# Fitting a minibinder to a greasy helix on a DUF4136 protein

How do you grip a helix that is oily along one stretch and polar along the next? That is the problem posed by this site on a DUF4136 domain-containing protein from Flavobacteriales. Its exposed phenylalanine, leucine and isoleucine side chains are flanked by histidine, glutamine and acidic residues. Covering nonpolar surface is generally favorable, but a polar group that gives up its water needs a new partner.

Target sequence: MKAVHLIFISFLTLTACYQSKIDKYNSIIDRVTRVEINFKNTGKKIELDKNQVEIFKDILKRNIEPEIQRKFIADIQIDLYANENRIGFLTVTDKVTNPFVNFDSDDLNFGFQMTYEIGQYLNEKE

Starting design, a helical minibinder of 82 residues: SALAEFIIRMLILMIPIARAMMAELRQMPGDSPEKREEMAFLSAAAARAQSLLDRQLEQPARRQPHRMSREELERHFGPLPQ

Modelled complex:
């Protein structure tokens, strides 16, 4: 197999895998009907109402770029429910300088850098 | 995002390279199973690269607002815990 074939196949496969993660994430977020936000530093818990859930789902789908997850002690945990079942959750921050988000679900796990929209929304709710 | 920009740049580069290789194959004399297989591979690769590129560019709000630095987050959330 020629080197150029290997380069084309490898790159196209990696690109398709990256896009597949985004598609699966969007599909999971689309199923969410209830969101609970826990601000661990203050102990404040917020359950979003129906309109807030739809706004937050749109924010969660904007410009996510999957990365390897990071280990940290979460300052904020966001539980995502399809009716009564938690289908995923987000954990936010670290003990250091760069805010980061881990997304976890049964089928998909990855991290991403905090987007402006997510940060703005969480600031408004705290 | 460095990764998303790299992916887009590589897809943009890959398509004309594959098409140029196909054009060169068409100019070679003869018709063989090896030529047909190579033509089919390059055609499929270019088509797949084009499809992935189209998907990347269809997102008109693809420009992500700045990823927030600690300073920006502290302006929005207040002092962050250690």
């Amino acid at each position: 197999m020629k080197a150029v074939h290997l380069i084309f196949i490898s790159f196209l496969t990696l690109t398709a895998c990256y896009q597949s993660k985004i598609d699966k994430y969007n599909s999971i977020i689309d199923r969410v009907t209830r969101v609970e936000i826990n601000f661990k530093n203050t102990g404040k818990k917020i359950e979003l109402d129906k309109n807030q859930v739809e706004i937050f789902k749109d924010i969660l789908k904007r410009n996510i770029e999957p990365e390897i997850q990071r280990k940290f002690i979460a300052d904020i945990q966001i539980d995502l429910y399809a009716n009564e079942n938690r289908i995923g959750f987000l954990t936010v921050t670290d003990k250091v300088t760069n805010p980061f988000v881990n997304f976890d679900s049964d089928d998909l796990n990855f991290g991403f850098q905090m987007t402006y929209e997510i940060g703005q929304y969480l600031n408004e709710k705290e | 995002s460095a990764l998303a920009e790299f992916i887009i740049r590589m897809l943009i580069l890959m398509i004309p390279i594959a098409r140029a290789m196909m054009a060169e194959l068409r100019q070679m004399p003869g018709d063989s199973p090896e030529k047909r297989e190579e033509m089919a591979f390059l055609s499929a690769a270019a088509a797949r690269a084009q499809s992935l590129l189209d998907r990347q560019l269809e997102q008109p709000a693809r420009r992500q607002p700045h990823r927030m630095s600690r300073e920006e987050l502290e302006r929005h959330f207040g002092p962050l815990p250690q």

All structures and binding outcomes here are computed predictions, and none comes from an experiment.

In the starting model, the binder's first helix lies against target Val4, Phe8, Phe11, Leu12 and Tyr18. Its second helix runs from target His5 past Gln19 and Asp23 to Asn63. Each variant is made from the running best, initially the starting design, and its mutations are carried forward only if predicted binding improves.

## 1. L11I

Binder Leu11, in the first helix, rests against target Phe11. Would you keep the L11I variant or drop it?

Prediction: Drop it; modelled binding suffers.

Ile11 meets target Thr15 instead of Phe11, the binder shifts, and binder Ile17 reaches target Phe8. Isoleucine is as greasy as leucine but branches closer to the backbone, so shape probably matters here as well as hydrophobicity.

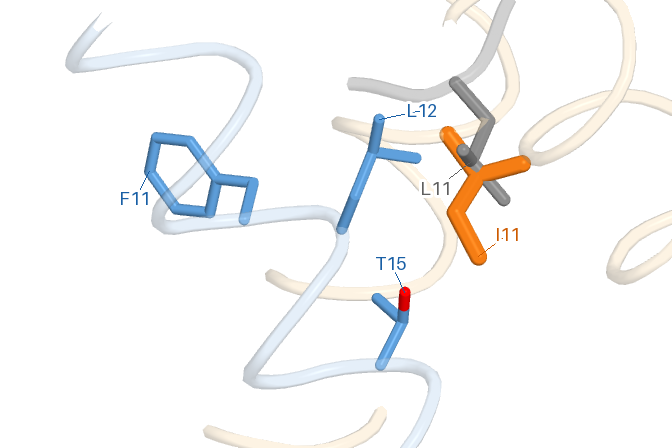
L11I beside target Phe11, Leu12 and Thr15, with the old side chain in gray, the new one in orange and target residues in blue. Dashes in these pictures mark polar contacts in a single prediction; only those that persist from model to model count as bonds in the text.

## 2. R70F/H76Y

Binder Arg70 and His76 sit in the third helix, and neither has a lasting contact with the target. Does the R70F/H76Y variant hold on more tightly?

Prediction: Seemingly not; its computed grip stays similar.

Phe70 finds no partner, while Tyr76 leans on target Gly119. The binder moves, and its Ile7 loses touch with target Phe11, so the gain and loss may cancel.

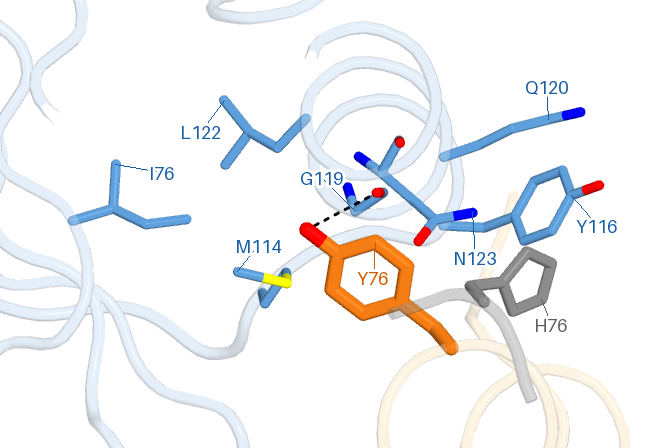
H76Y among target residues including Met114, Tyr116, Gly119 and Gln120.

## 3. F77M

Binder Phe77, also in the third helix, has no regular partner on the target. What would you expect if F77M were applied?

Prediction: Expect roughly unchanged binding.

Met77 also stays free of the target. In a shifted pose, binder Ala61 touches target Arg62, and binder His66 forms a backbone hydrogen bond with that same arginine. Extra contacts in a model do not necessarily make a better design.

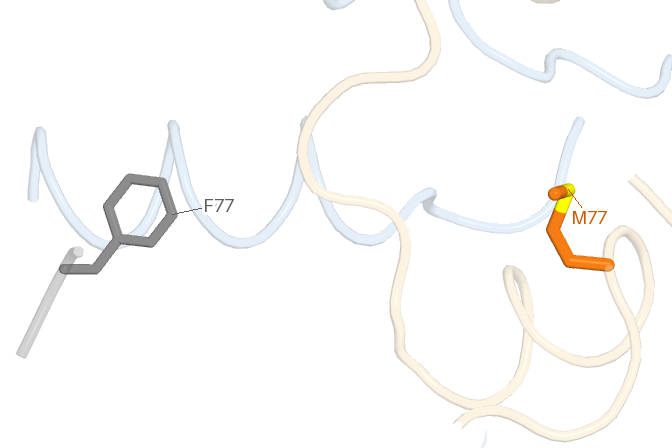
F77M, with the old binder overlaid on the new pose and no target residue near enough to draw.

## 4. Q82Y

Gln82 ends the binder's tail and makes no consistent target contact. Does Q82Y help or hurt?

Prediction: Neither, in the model.

Tyr82 does not engage the target either, though the binder repositions and its Ile7 leaves target Phe11. An aromatic ring presumably offers little without a surface to cover.

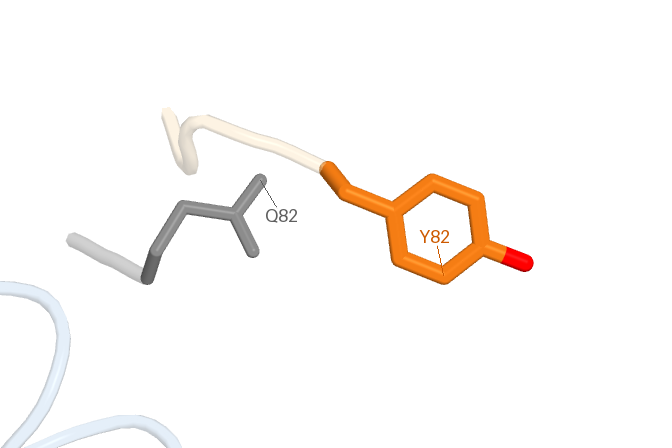
Q82Y, with the old binder superposed on the new pose and no target residue within range.

## 5. M68A/L73I

Binder Met68 lies in a loop and Leu73 in the third helix, both without persistent target contacts. Does M68A/L73I make this a weaker binder?

Prediction: No, computed binding is about the same.

The pose changes, but neither new residue settles on the target. This part of the binder seems to tolerate some trimming and reshaping of its nonpolar side chains.

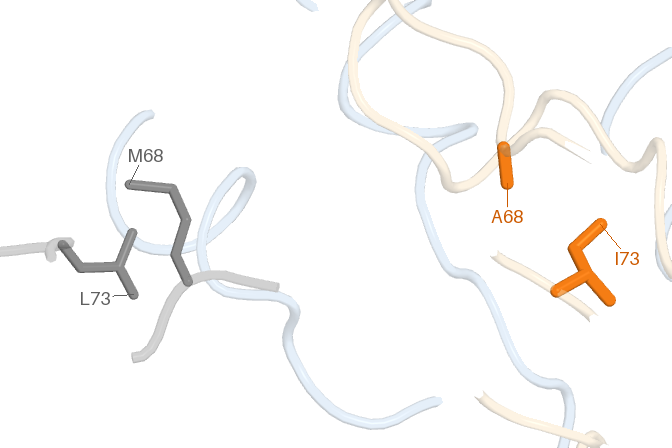
M68A/L73I, with the old binder laid over the new pose and no target residue close enough to show.

## 6. S1T

Ser1, at the start of the binder, lies against target Glu65 and hydrogen-bonds to it. How does the S1T variant fare compared with the running best?

Prediction: It fares about equally in the model.

Thr1 keeps a hydroxyl but only grazes target Asn63 and Glu65. As the binder shifts, its Gln59 gains a hydrogen bond to target Asp23 and its Ile7 parts from target Phe11. The terminal hydrogen bond may be worth little, or the new one may compensate.

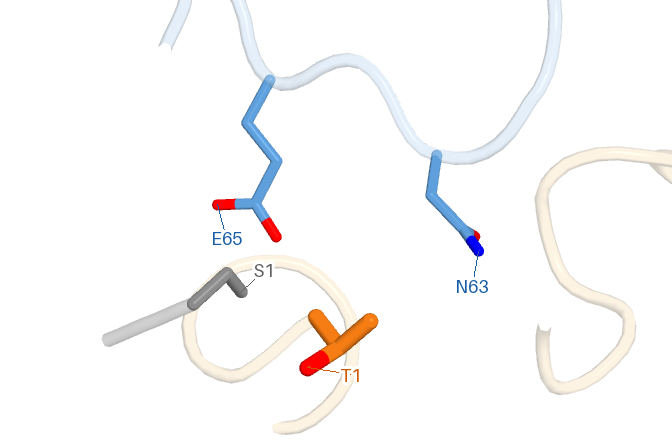
S1T next to target Asn63 and Glu65.

## 7. R48A/H76Y

Binder Arg48, in the second helix, presses on target Leu12, while binder His76 has no stable partner. Would you keep the R48A/H76Y variant or drop it?

Prediction: Either way; modelled binding hardly shifts, so the running best stands.

Ala48 only brushes target Leu12. In the altered pose, binder Tyr76 and Phe77 meet target Ile55, Phe77 also reaches target Ile59, and binder Met21 touches target Phe8. Either the arginine is dispensable or these nonpolar contacts offset its loss.

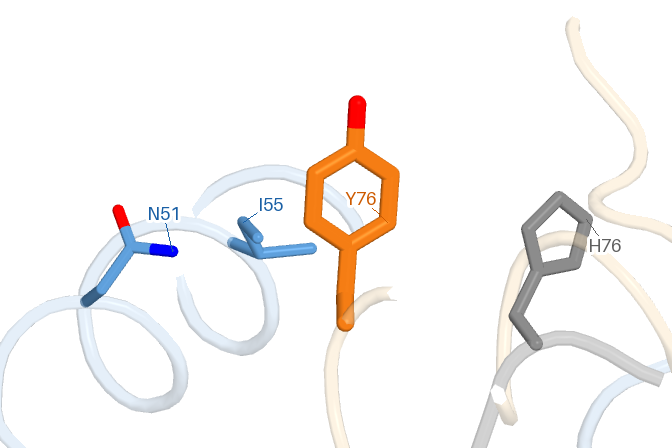
H76Y near target Asn51 and Ile55, with the old binder overlaid on the new pose.

## 8. L3F

Binder Leu3, early in the first helix, sits against target Tyr18. Does the L3F variant hold on to the target more tightly?

Prediction: Seemingly not; its predicted grip stays similar.

Phe3 keeps the contact with target Tyr18, and a shift in pose lets binder Arg70 hydrogen-bond to target Tyr116. The target's Tyr18 appears to accept an aliphatic or an aromatic neighbor about equally.

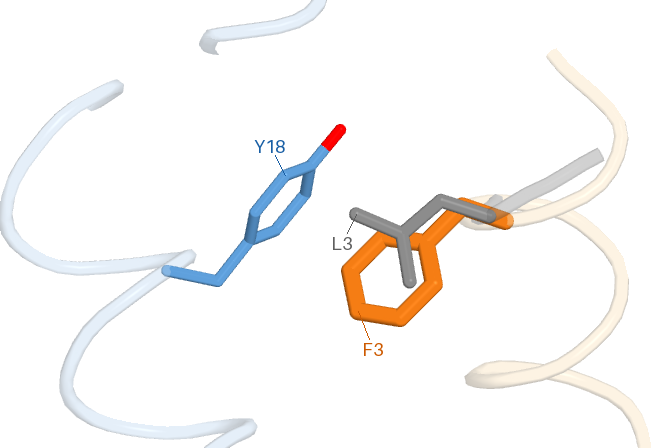
L3F alongside target Tyr18.

## 9. E38W

Binder Glu38, in the second helix, touches target His5 and forms a hydrogen bond with it. What would you expect if E38W were applied?

Prediction: Expect much weaker binding, most likely.

The binder can no longer be placed reliably, so no new contacts can be trusted. Tryptophan is bulky and cannot accept a hydrogen bond as a carboxylate does, and either feature could upset the pairing with the histidine.

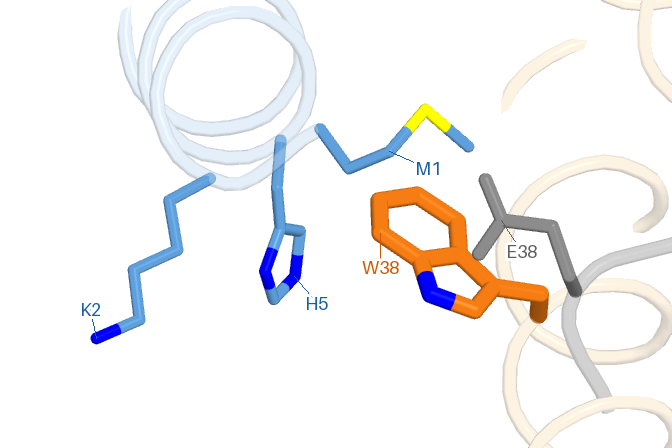
E38W with target Met1, Lys2 and His5.

## 10. E38F

Here binder Glu38, the hydrogen-bond partner of target His5, becomes phenylalanine. Does E38F help or hurt?

Prediction: It hurts modelled binding badly.

Again no dependable pose emerges. Since the smaller ring also fails, the lost polar pairing is a plausible common cause, although both rings might simply be too bulky.

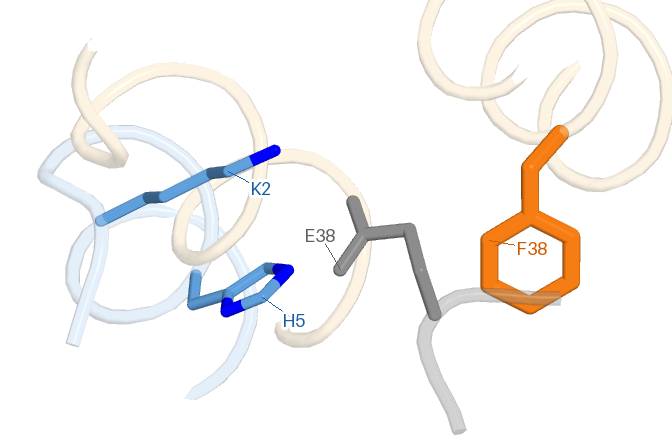
E38F near target Lys2 and His5, with the variant laid onto the earlier design's pose.

## 11. L11K/Q56M

Binder Leu11 contacts target Phe11, and binder Gln56, in the second helix, hydrogen-bonds to target Gln19. Does L11K/Q56M make this a weaker binder?

Prediction: Yes, it is predicted to be far weaker.

The binder's placement becomes uncertain. Lysine brings a charge to an oily patch, and methionine removes a hydrogen-bonding amide. Either could be responsible, and this variant cannot separate them.

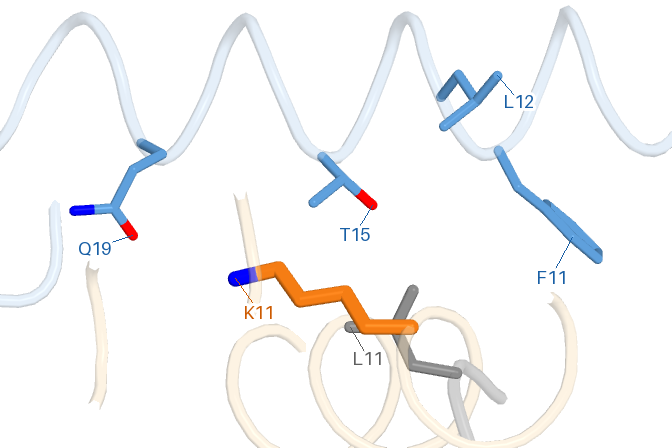
L11K with target Phe11, Leu12, Thr15 and Gln19.

## 12. L11R

Binder Leu11, the neighbor of target Phe11, now changes alone. How does the L11R variant fare compared with the running best?

Prediction: It fares far worse in the model.

There is no trustworthy pose to inspect, but burying a charged group beside the target's phenylalanine is probably costly. This suggests that lysine alone could have spoiled variant 11, without clearing Q56M. Isoleucine's milder penalty fits a position that needs a nonpolar side chain and prefers leucine's shape.

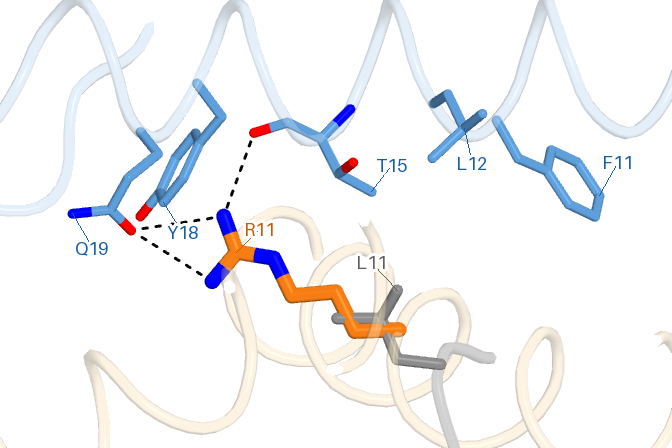
L11R with target Phe11, Leu12, Thr15, Tyr18 and Gln19.

## 13. R62H/H76D

Binder Arg62, late in the second helix, and His76, in the third, both lack lasting target contacts. Would you keep the R62H/H76D variant or drop it?

Prediction: Either way; computed binding stays about level, and the mutations are left behind.

His62 skims target Asp58 and Lys61, while Asp76 remains unengaged. The pose moves and binder Ile7 loses target Phe11. These charge changes probably matter little because they lie at the fringe of the interface or beyond it.

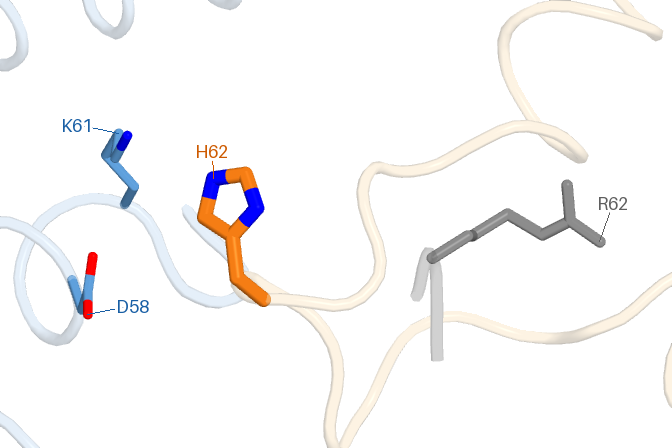
R62H near target Asp58 and Lys61, with the old binder superposed on the new pose.

## 14. P60F

Binder Pro60 lies within the second helix and has no consistent contact with the target. Does the P60F variant hold on more tightly?

Prediction: Seemingly yes; predicted binding improves, and this variant becomes the running best.

Phe60 does not settle on the target either. Nearby, binder Arg63 gains a salt bridge with target Glu65, while binder Ile7 loses target Phe11. Proline lacks the backbone NH used in helical hydrogen bonds, so replacing it may steady the helix and help position Arg63.

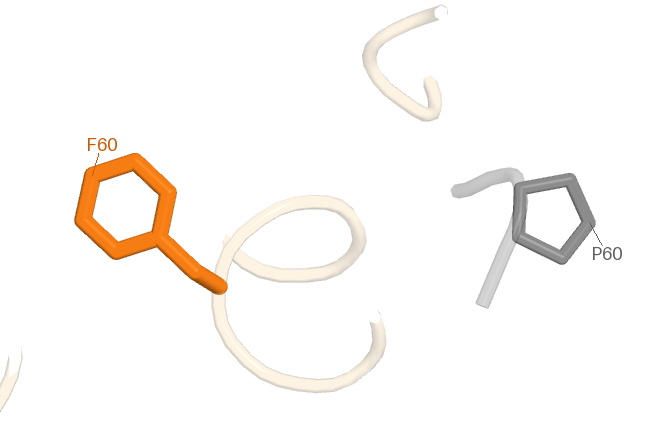
P60F, with the old binder overlaid on the new pose and no target residue near enough to draw.

## 15. H76Y

In the running best, which now carries P60F, binder His76 still has no regular target partner. What would you expect if H76Y were applied alone?

Prediction: Expect roughly unchanged binding.

Tyr76 makes no lasting contact, and a hydrogen bond from binder Gln59 to target Gln19 disappears. This tyrosine finds different partners in variants 2 and 7 and none here, which suggests it has no specific docking site.

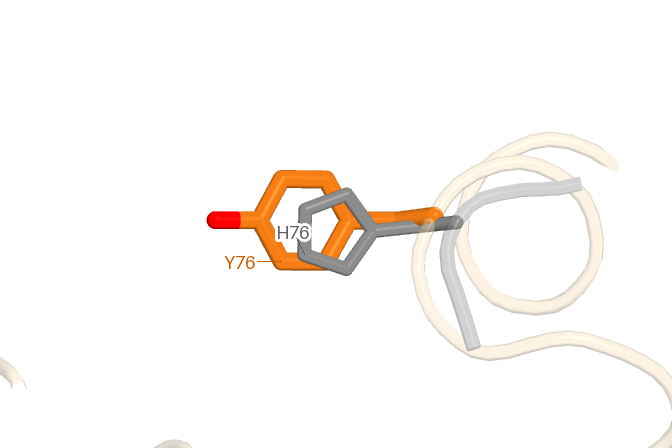
H76Y, with no target residue close enough to show.

## 16. P16N

Binder Pro16 sits in the first helix without a persistent target contact. Does P16N help or hurt?

Prediction: It helps modelled binding, and P16N joins P60F in the running best.

Asn16 also stays off the target, and binder Ser1 loses a backbone hydrogen bond to target Glu65, so the contacts do not explain the gain. Restoring a backbone NH may stabilize the helix that presents binder Met14 and Ala18 to target Phe8.

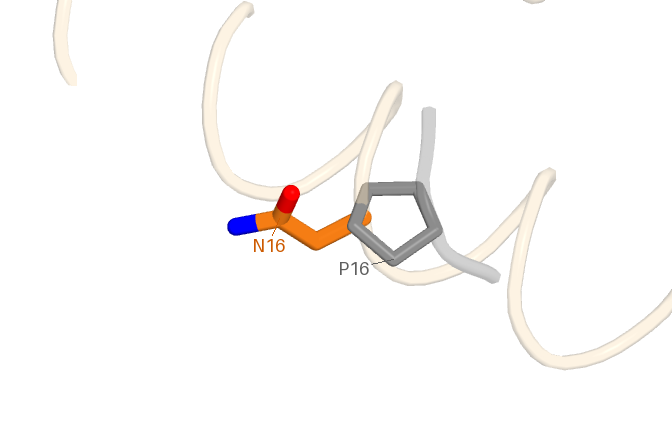
P16N, with no target residue within drawing range.

## 17. R19Q/R48Q

Binder Arg19, in the first helix, has no stable target partner, while binder Arg48 rests on target Leu12. Does R19Q/R48Q make this a weaker binder?

Prediction: No, a stronger one is predicted, and both mutations enter the running best.

The binder's new Gln19 remains unengaged, Gln48 keeps the contact with target Leu12, and binder Gln59 loses touch with target Ile22. The contacts offer no clear explanation. Neutral glutamine may suit the leucine better, or less positive charge may help overall, but neither mutation can be credited alone.

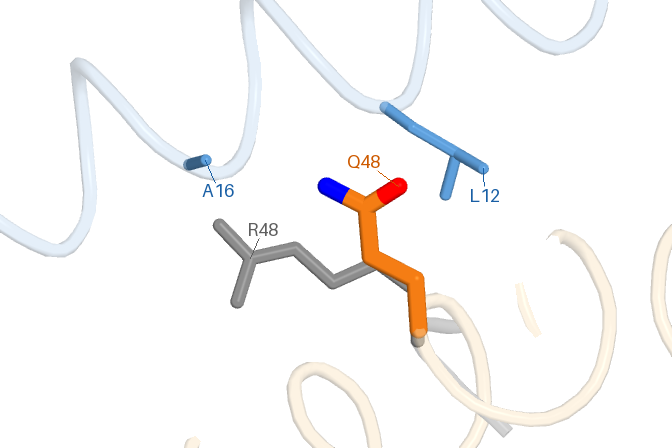
R48Q beside target Leu12 and Ala16.

## 18. Q48A/Q56N

Binder Gln48 lies against target Leu12, and binder Gln56 hydrogen-bonds to target Gln19. How does the Q48A/Q56N variant fare compared with the running best?

Prediction: It fares far worse in the model and is dropped.

Ala48 scarcely reaches target Leu12, and Asn56 only grazes target Thr15 and Gln19, without the hydrogen bond. Binder Arg63 gains packing against target Glu65. Both new side chains are shorter, so lost reach is a likely cause. Alanine at position 48 is tolerated in variant 7, which casts suspicion on Q56N, but that different background leaves the question open.

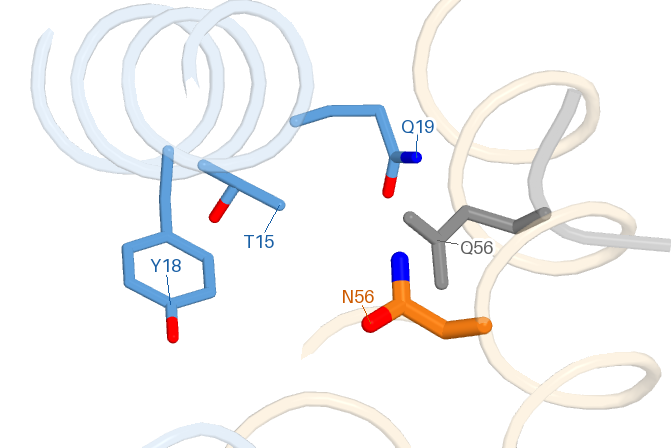
Q56N with target Thr15, Tyr18 and Gln19.

## What this target wants from a binder

The overall best is variant 17, which carries P16N/R19Q/R48Q/P60F. Its predicted binding is far better than that of the starting design, and its interface is modelled with confidence.

Final sequence: SALAEFIIRMLILMINIAQAMMAELRQMPGDSPEKREEMAFLSAAAAQAQSLLDRQLEQFARRQPHRMSREELERHFGPLPQ

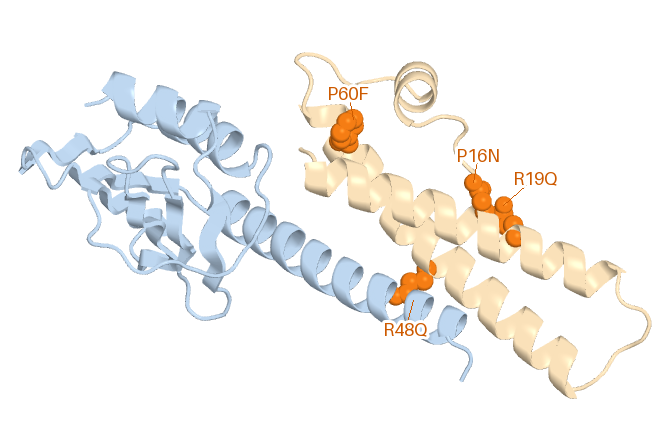
The whole final complex, with the target in pale blue, the binder in pale orange and the side chains of P16N/R19Q/R48Q/P60F as orange spheres.

The predictions favor a nonpolar face over the target's oily stretch. Binder Met10, Leu11 and Met14 cover target Phe11, while binder Met14, Ile17, Ala18 and Phe41 surround target Phe8. Binder Leu52 spans target Leu12, Thr15, Ala16 and Gln19, and binder Leu3 and Ile7 meet target Tyr18. Of these binder positions, only 3 and 11 are varied: position 3 accepts leucine or phenylalanine, whereas position 11 does best with leucine.

Around that core, they favor polar side chains long enough to reach their partners, notably binder Glu38 for target His5 and probably binder Gln56 for target Gln19. The final model also pairs binder Arg55 with target Asp23, binder Gln59 with target Gln19, and binder Arg63 and Ser1 with target Glu65. Glutamine serves at binder position 48, beside target Leu12.

The predictions also favor replacing the helical prolines at binder positions 16 and 60, even though neither holds the target directly, while the changes to the third helix and tail bring no gain. They argue against positive charge or isoleucine at position 11, aromatic rings at position 38, and shortening positions 48 and 56 together.